Interviewer: The target is the stress-response A/B barrel domain-containing protein from Methylococcaceae.

Target sequence: MKRCYGGLVSLALLGGMGSAWAEPGQVHHVVVAWLKEPGSHSARSRYVEISRGLAKLPGVVSYSVGAAVPSPHALADDSYDVAVAAVFKDKKALEDYNANPAHRKAVDDMRPLVQKLVVYDFVE

Starting binder: QSLRELAREAIRNRVFEYEADDSGDQYVEFPLGATAAGRAARRTPAGRERVRVKLTPEEADLAWSLV

Predicted starting complex, target first:
Amino acid sequence: MKRCYGGLVSLALLGGMGSAWAEPGQVHHVVVAWLKEPGSHSARSRYVEISRGLAKLPGVVSYSVGAAVPSPHALADDSYDVAVAAVFKDKKALEDYNANPAHRKAVDDMRPLVQKLVVYDFVE
Amino acid sequence: QSLRELAREAIRNRVFEYEADDSGDQYVEFPLGATAAGRAARRTPAGRERVRVKLTPEEADLAWSLV
Repeated sequence: MKRCYGGLVSLALLGGMGSAWAEPGQVHHVVVAWLKEPGSHSARSRYVEISRGLAKLPGVVSYSVGAAVPSPHALADDSYDVAVAAVFKDKKALEDYNANPAHRKAVDDMRPLVQKLVVYDFVE
Repeated sequence: QSLRELAREAIRNRVFEYEADDSGDQYVEFPLGATAAGRAARRTPAGRERVRVKLTPEEADLAWSLV
């Protein structure tokens, strides 16, 4: 089976001696954001609008963006304003997406809206 | 290894939470296990201990580049 890495976002994460690995599985990129105006429909709509530009970038297999589902369940964190779930063909596609100048512009436009965010990246 | 080096490492490893406070100061919070210094303990309570570090503007730009 496979792997690799060739991560460019990076930063000096030292690659192992087996740097010939490929990463065959699709990569899921999840972003959860709390906006500076909590519960604001207009702020969420602006974030969603910017996200739609990101959904069009090369390498994106699927892209969903939306609001938290209200839940009484203690384990269902519904305190965030907006979340993105995106899928990329592989790790390189995600890295190319992050390096795309359109991504840089999008995050520059999103940044003033955001109080807090977290990213979860996982591979199938 | 300084707290700043740990923060950059957590950001590079894509295991972090970003926050900006009301004054405009920017922070990252991350589990110690997201760093090489804490990796051996990653699946233990010590590796899950969270560290919060104030970012330079350059480090905040790096974090945002991964969003």

Designer: Every structure and outcome here comes from computation rather than laboratory measurement.

Interviewer: Does changing the binder's alanine 20 to leucine and leucine 66 to arginine make it stickier?

Designer: Yes, it is predicted to be stickier, and becomes the current lead. Position 20 keeps its backbone hydrogen bonding to target Gln115, position 66 still only grazes the target, and binder Phe16 gains packing against target Val119. The contacts don't reveal which substitution helps.

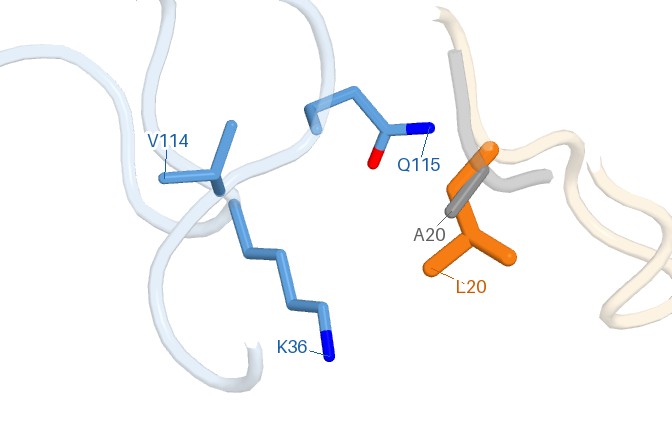
Alanine 20 to leucine near target Lys36, Val114 and Gln115, with the old side chain gray, the new orange and target residues blue. The close-ups each come from a single predicted structure, whose polar contacts are dashed; the text goes by what most predictions agree on, which may be fewer bonds.

Interviewer: Is the target held less tightly after arginine 14 to lysine and aspartate 61 to glycine?

Designer: Yes, far less tightly in the prediction. Lysine keeps the bonds to target Asn98 and Asp121 but loses contact with target Leu94, while glycine gives up the salt bridge to target Arg111. Either loss could matter.

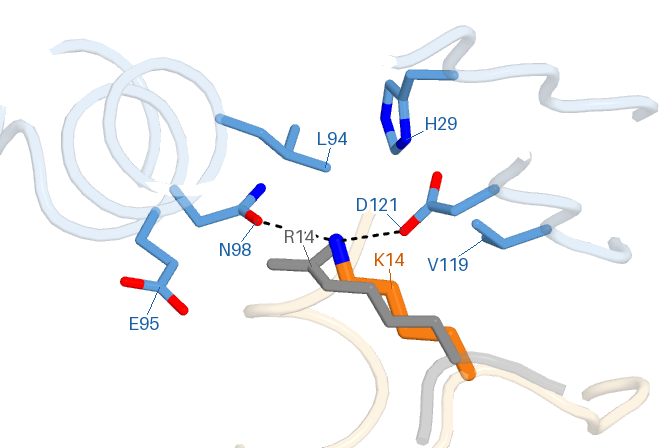
Arginine 14 to lysine near target Leu94, Asn98 and Asp121.

Interviewer: Do arginine 14 to glycine and tyrosine 18 to phenylalanine make a better or worse binder?

Designer: A worse one, as modelled. Loop position 14 trades its side-chain contacts for a backbone hydrogen bond with target Asp121, and binder Ser65 loses its bond to target Asn98. Phenylalanine keeps tyrosine's contacts with target Leu117.

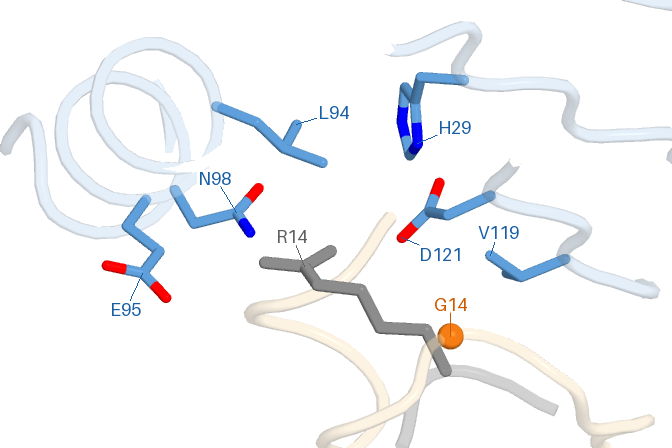
Arginine 14 to glycine near target Leu94, Asn98 and Asp121.

Interviewer: Is binding lower or higher after arginine 14 to methionine and arginine 66 to tyrosine?

Designer: Predicted binding is much lower. Methionine still rests against target Leu94 and Asp121, but cannot supply arginine's salt bridge, and the hydrogen bonds to target Asn98 disappear. Position 66 stays peripheral, so the lost polar contacts are a plausible cause.

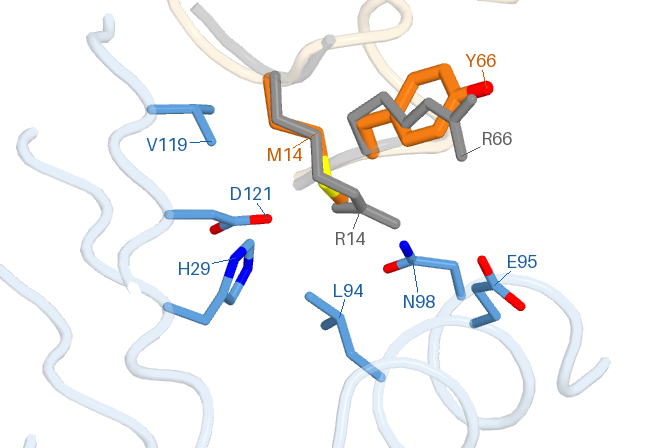
Arginine 14 to methionine and arginine 66 to tyrosine near target His29, Leu94, Asn98 and Asp121.

Interviewer: Do leucine 3 to alanine, arginine 14 to glycine and glutamate 17 to methionine raise, lower or preserve binding?

Designer: They raise predicted binding, making this the current lead. Binder Ala3 is off the interface, and Gly14 again bonds to the backbone of target Asp121. Strand position 17 loses its salt bridge but still lies against target Lys116 and Val118. Methionine may suit their hydrocarbon surfaces better, though its effect isn't isolated.

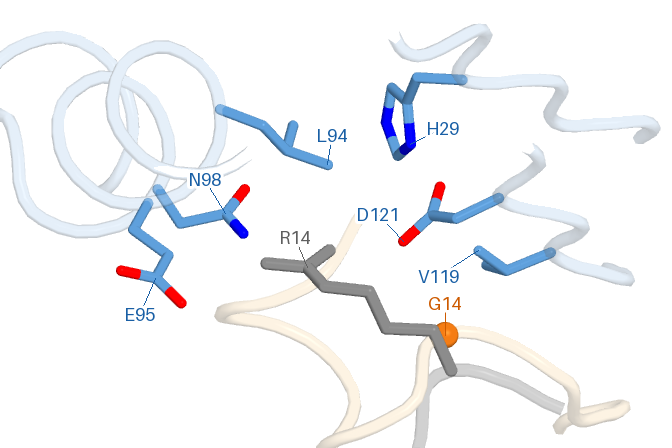
Arginine 14 to glycine beside target Leu94, Asn98 and Asp121.

Interviewer: Is the binder stickier with methionine 17 to arginine, arginine 66 to methionine and valine 67 to isoleucine?

Designer: No, it is computed to be far less sticky. Position 17 loses its packing against target Lys116, perhaps through charge repulsion. The terminal isoleucine loses valine's contact with target Val107, while position 66 remains marginal.

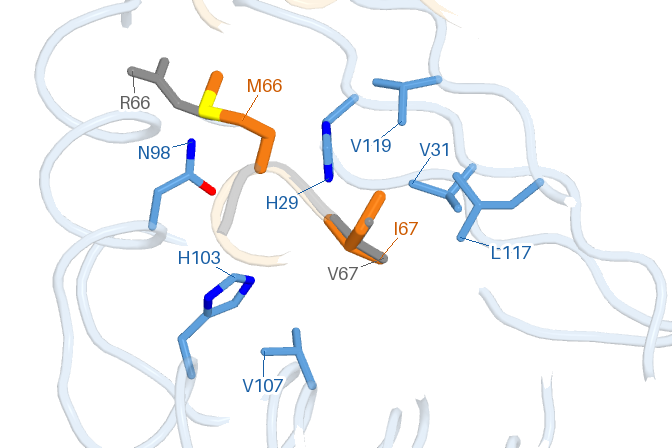
Valine 67 to isoleucine and arginine 66 to methionine near target His29, Val31, Val107 and Leu117.

Interviewer: Does the grip loosen with phenylalanine 16 to leucine and glutamate 19 to glutamine?

Designer: Yes, the modelled grip is far looser. Leucine keeps the backbone bond to target Val119 but loses the ring's packing, while glutamine still meets target Lys116. The binder shifts, losing contacts with target Tyr120 and Asp121, so a large ring may help seat this strand.

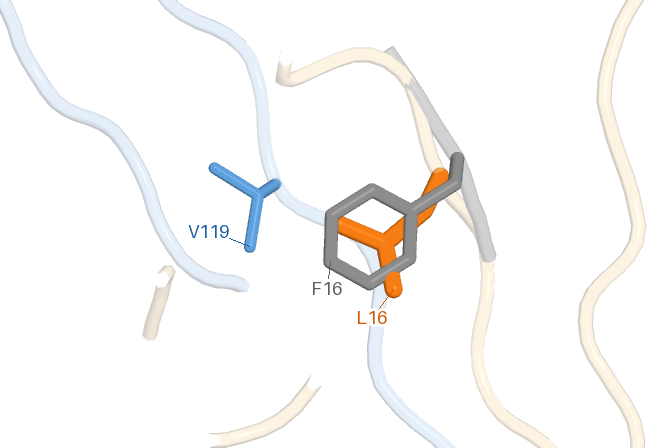
Phenylalanine 16 to leucine at target Val119, with the old binder laid onto the new pose.

Interviewer: Is the binder better or worse with asparagine 13 to lysine, glutamine 26 to tyrosine and tryptophan 64 to tyrosine?

Designer: Far worse by prediction, with no reliable placement on the target. In the current lead, Gln26 hydrogen-bonds to target Arg111, and Trp64 nestles among target Met110, Arg111, Val114 and Leu117. Shrinking that apparent anchor may hurt, but the new contacts are unknown.

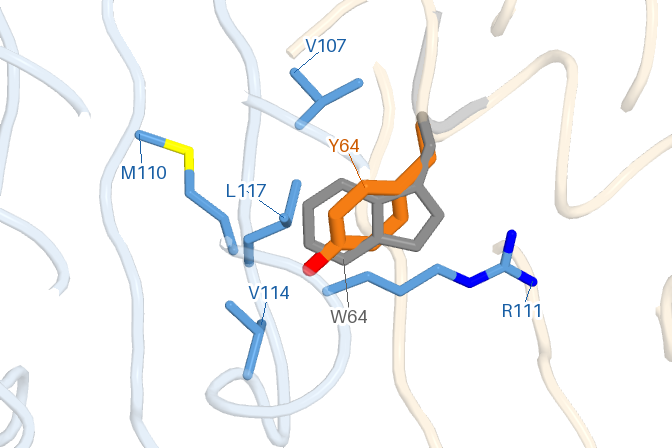
Tryptophan 64 to tyrosine near target Met110, Arg111, Val114 and Leu117.

Interviewer: Does binding end up lower or higher with methionine 17 to aspartate and tyrosine 18 to asparagine?

Designer: Much lower, as computed. Aspartate gains a salt bridge to target Lys116, but these short polar side chains give up packing against target Val118 and Leu117. Backbone bonds to target Val119 and Asp121 also vanish, suggesting that side-chain packing supports the strand pairing.

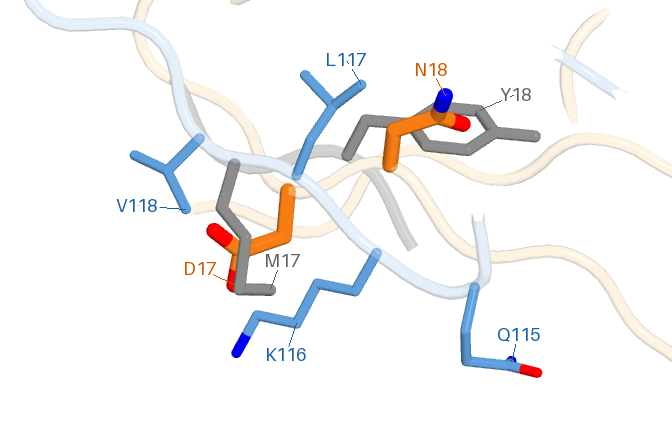
Tyrosine 18 to asparagine and methionine 17 to aspartate near target Lys116, Leu117 and Val118.

Interviewer: Is binding raised, lowered or preserved by glutamate 19 to aspartate and aspartate 61 to asparagine?

Designer: Lowered, in the prediction. The shorter side chain at 19 scarcely reaches target Lys116, and the salt bridge from helix position 61 to target Arg111 becomes a hydrogen bond. Reach and charge may both count.

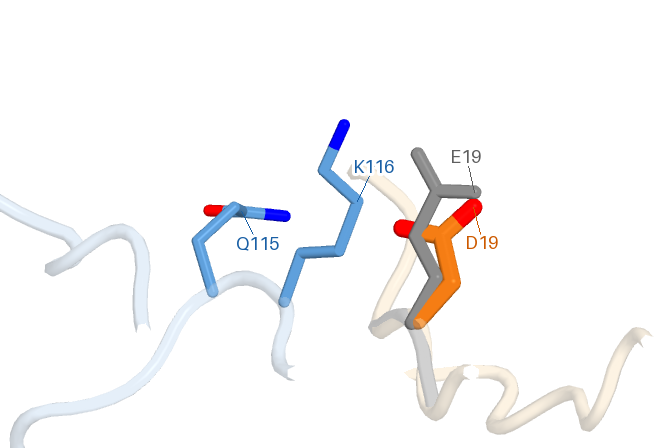
Glutamate 19 to aspartate near target Gln115 and Lys116.

Interviewer: Do glycine 14 to tyrosine, methionine 17 to valine and arginine 66 to alanine add stickiness?

Designer: No, this candidate is expected to be far less sticky. Its placement is too uncertain to show what becomes of glycine's bond to target Asp121 or methionine's packing, so contacts can't explain the drop.

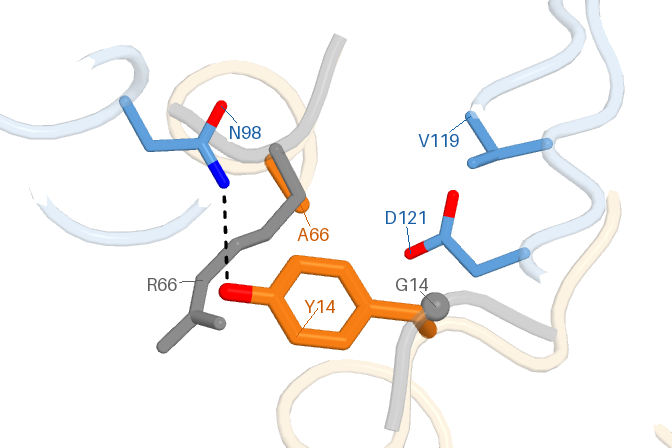
Glycine 14 to tyrosine and arginine 66 to alanine near target Asn98, Val119 and Asp121.

Interviewer: Is the target bound less tightly after methionine 17 to glutamate, glutamate 19 to arginine and glutamine 26 to proline?

Designer: Yes, far less tightly, as modelled. Position 17 keeps its packing, but arginine puts a positive charge beside target Lys116, and proline loses the hydrogen bond to target Arg111. Repulsion may contribute, as may proline's poor fit in a strand.

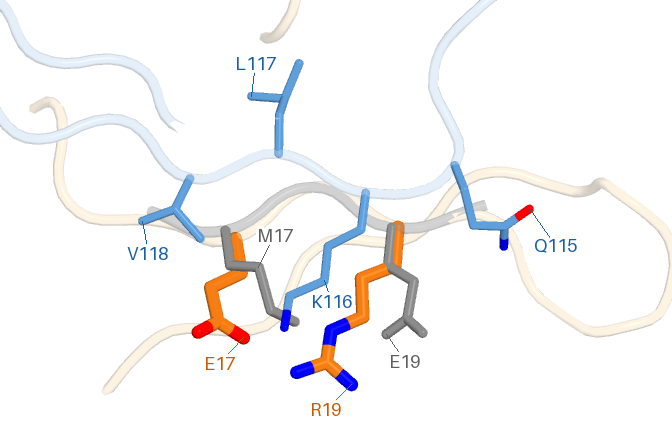
Methionine 17 to glutamate and glutamate 19 to arginine near target Lys116 and Val118.

Interviewer: Do methionine 17 to tyrosine and valine 67 to tyrosine give a better or worse binder?

Designer: A far worse one by prediction, without a trustworthy bound structure. The current lead's Val67 fits against target Val31, Val107 and Leu117. Tyrosine may be too bulky there, though position 17 could also be responsible.

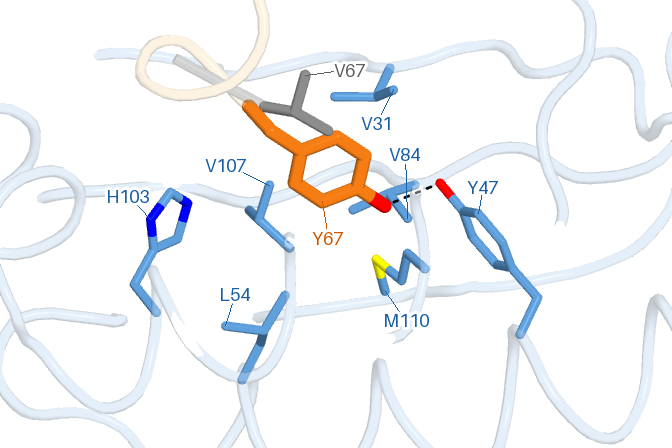
Valine 67 to tyrosine near target Val31, His103, Val107 and Met110.

Interviewer: Is binding lower or higher after glycine 14 to valine and leucine 20 to histidine?

Designer: Computed binding is much lower. Backbone bonds to target Asp121 and Gln115 disappear at opposite ends of the paired stretch. Branched valine may resist a loop shape that glycine allows. A new salt bridge from binder Arg66 to target Asp121 apparently cannot compensate.

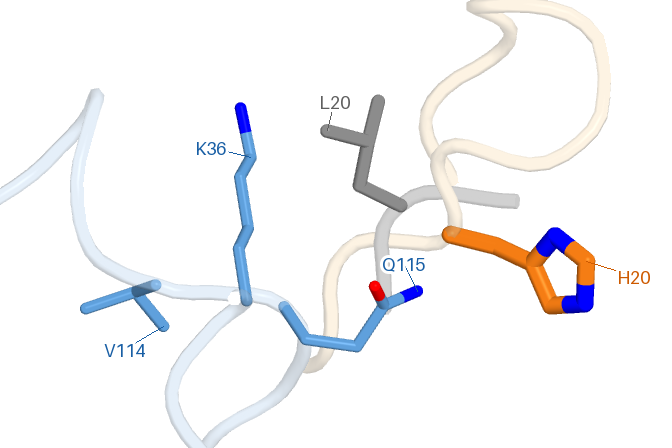
Leucine 20 to histidine near target Lys36, Val114 and Gln115.

Interviewer: Do phenylalanine 16 to tryptophan and glycine 33 to alanine raise, lower or preserve binding?

Designer: They raise it in the prediction, and this becomes the current lead. Tryptophan keeps the backbone bond and packing with target Val119, and its larger ring also reaches target Leu117. That seems the likelier cause, since binder Ala33 makes no lasting target contact, but the substitutions come together.

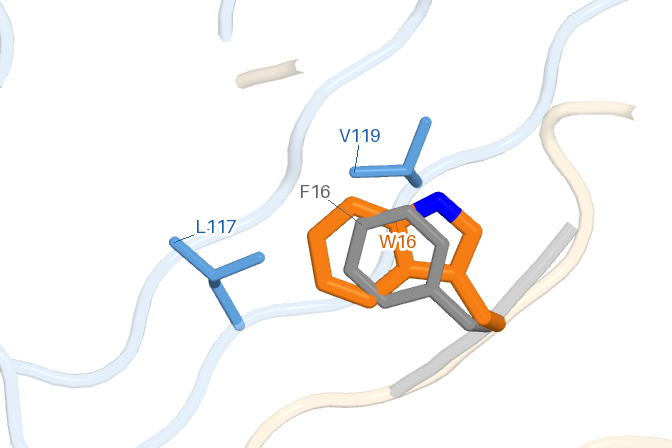
Phenylalanine 16 to tryptophan near target Leu117 and Val119.

Interviewer: Is it stickier with tyrosine 18 to phenylalanine, aspartate 21 to asparagine and arginine 66 to tyrosine?

Designer: No, it is predicted to be about equally sticky, so the current lead stays. Phenylalanine keeps the backbone bond and packing with target Leu117, suggesting the hydroxyl is dispensable here. Positions 21 and 66 have little or no target contact either way.

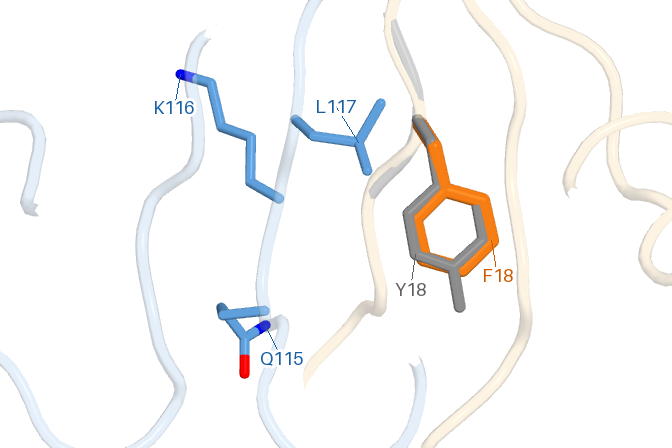
Tyrosine 18 to phenylalanine near target Gln115, Lys116 and Leu117.

Interviewer: Does the hold weaken with glycine 14 to arginine, tryptophan 16 to phenylalanine and methionine 17 to glutamate?

Designer: Yes, the modelled hold is weaker. These starting residues restore salt bridges to target Asp121 and Lys116, but position 16 no longer reaches target Leu117. Along this strand, nonpolar packing may be worth more than added charge pairs.

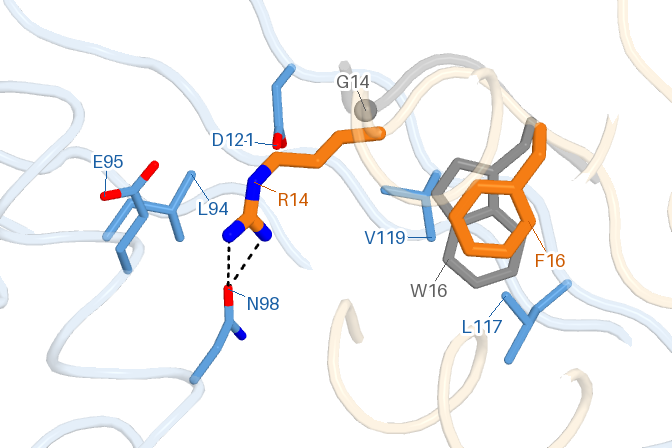
Glycine 14 to arginine and tryptophan 16 to phenylalanine near target Asn98, Leu117, Val119 and Asp121.

Interviewer: Is the binder better or worse after glutamate 19 to asparagine, alanine 60 to glutamine and arginine 66 to lysine?

Designer: Far worse, as computed. Asparagine still meets target Lys116, glutamine adds a hydrogen bond to target Arg111, and position 66 still only brushes the surface. Losing the negative charge at 19 may matter, but the contacts don't explain so large a drop.

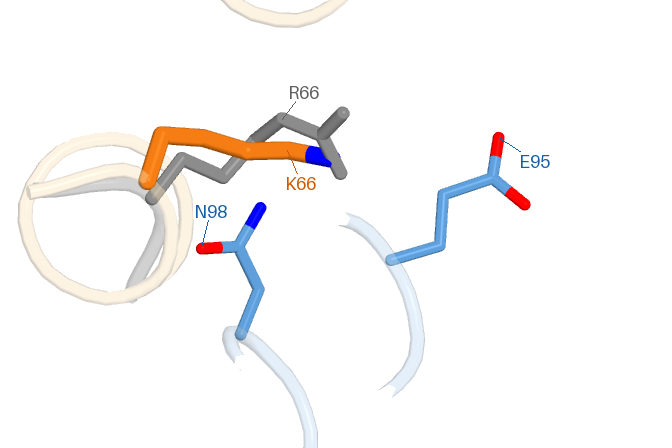
Arginine 66 to lysine near target Glu95 and Asn98.

Interviewer: Which design is best overall?

Designer: The current lead, predicted to bind far better than the start. It carries leucine 3 to alanine, arginine 14 to glycine, phenylalanine 16 to tryptophan, glutamate 17 to methionine, alanine 20 to leucine, glycine 33 to alanine and leucine 66 to arginine.

Final binder: QSARELAREAIRNGVWMYELDDSGDQYVEFPLAATAAGRAARRTPAGRERVRVKLTPEEADLAWSRV

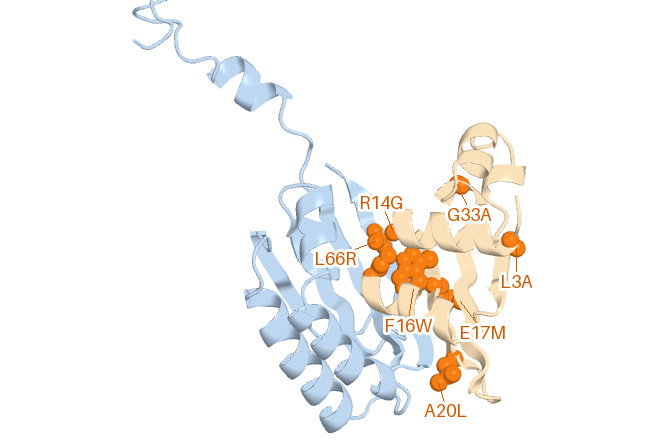
The final complex, with the target pale blue, the binder pale orange and side chains that differ from the start as orange spheres.

Interviewer: What does this target want from a binder?

Designer: The predictions favor backbone pairing between binder positions 14 to 20 and the target strand from Gln115 to Asp121. On the binder, they favor tryptophan at 16, flexible nonpolar methionine at 17, an aromatic ring at 18 and glutamate at 19, beside target Lys116. Glycine at 14 and leucine at 20 keep the ends bonded, though neither is shown to help alone.

They also favor keeping binder Trp64 and the compact Val67 against the nonpolar patch around target Leu117, with binder Gln26 and Asp61 offering a hydrogen bond and a negative charge to target Arg111.

Candidates fare poorly when they shrink the rings at 16, 18 or 64, enlarge position 67, put positive charge near target Lys116 or remove the charge at 61. Each warning is an inference from substitutions made in combination.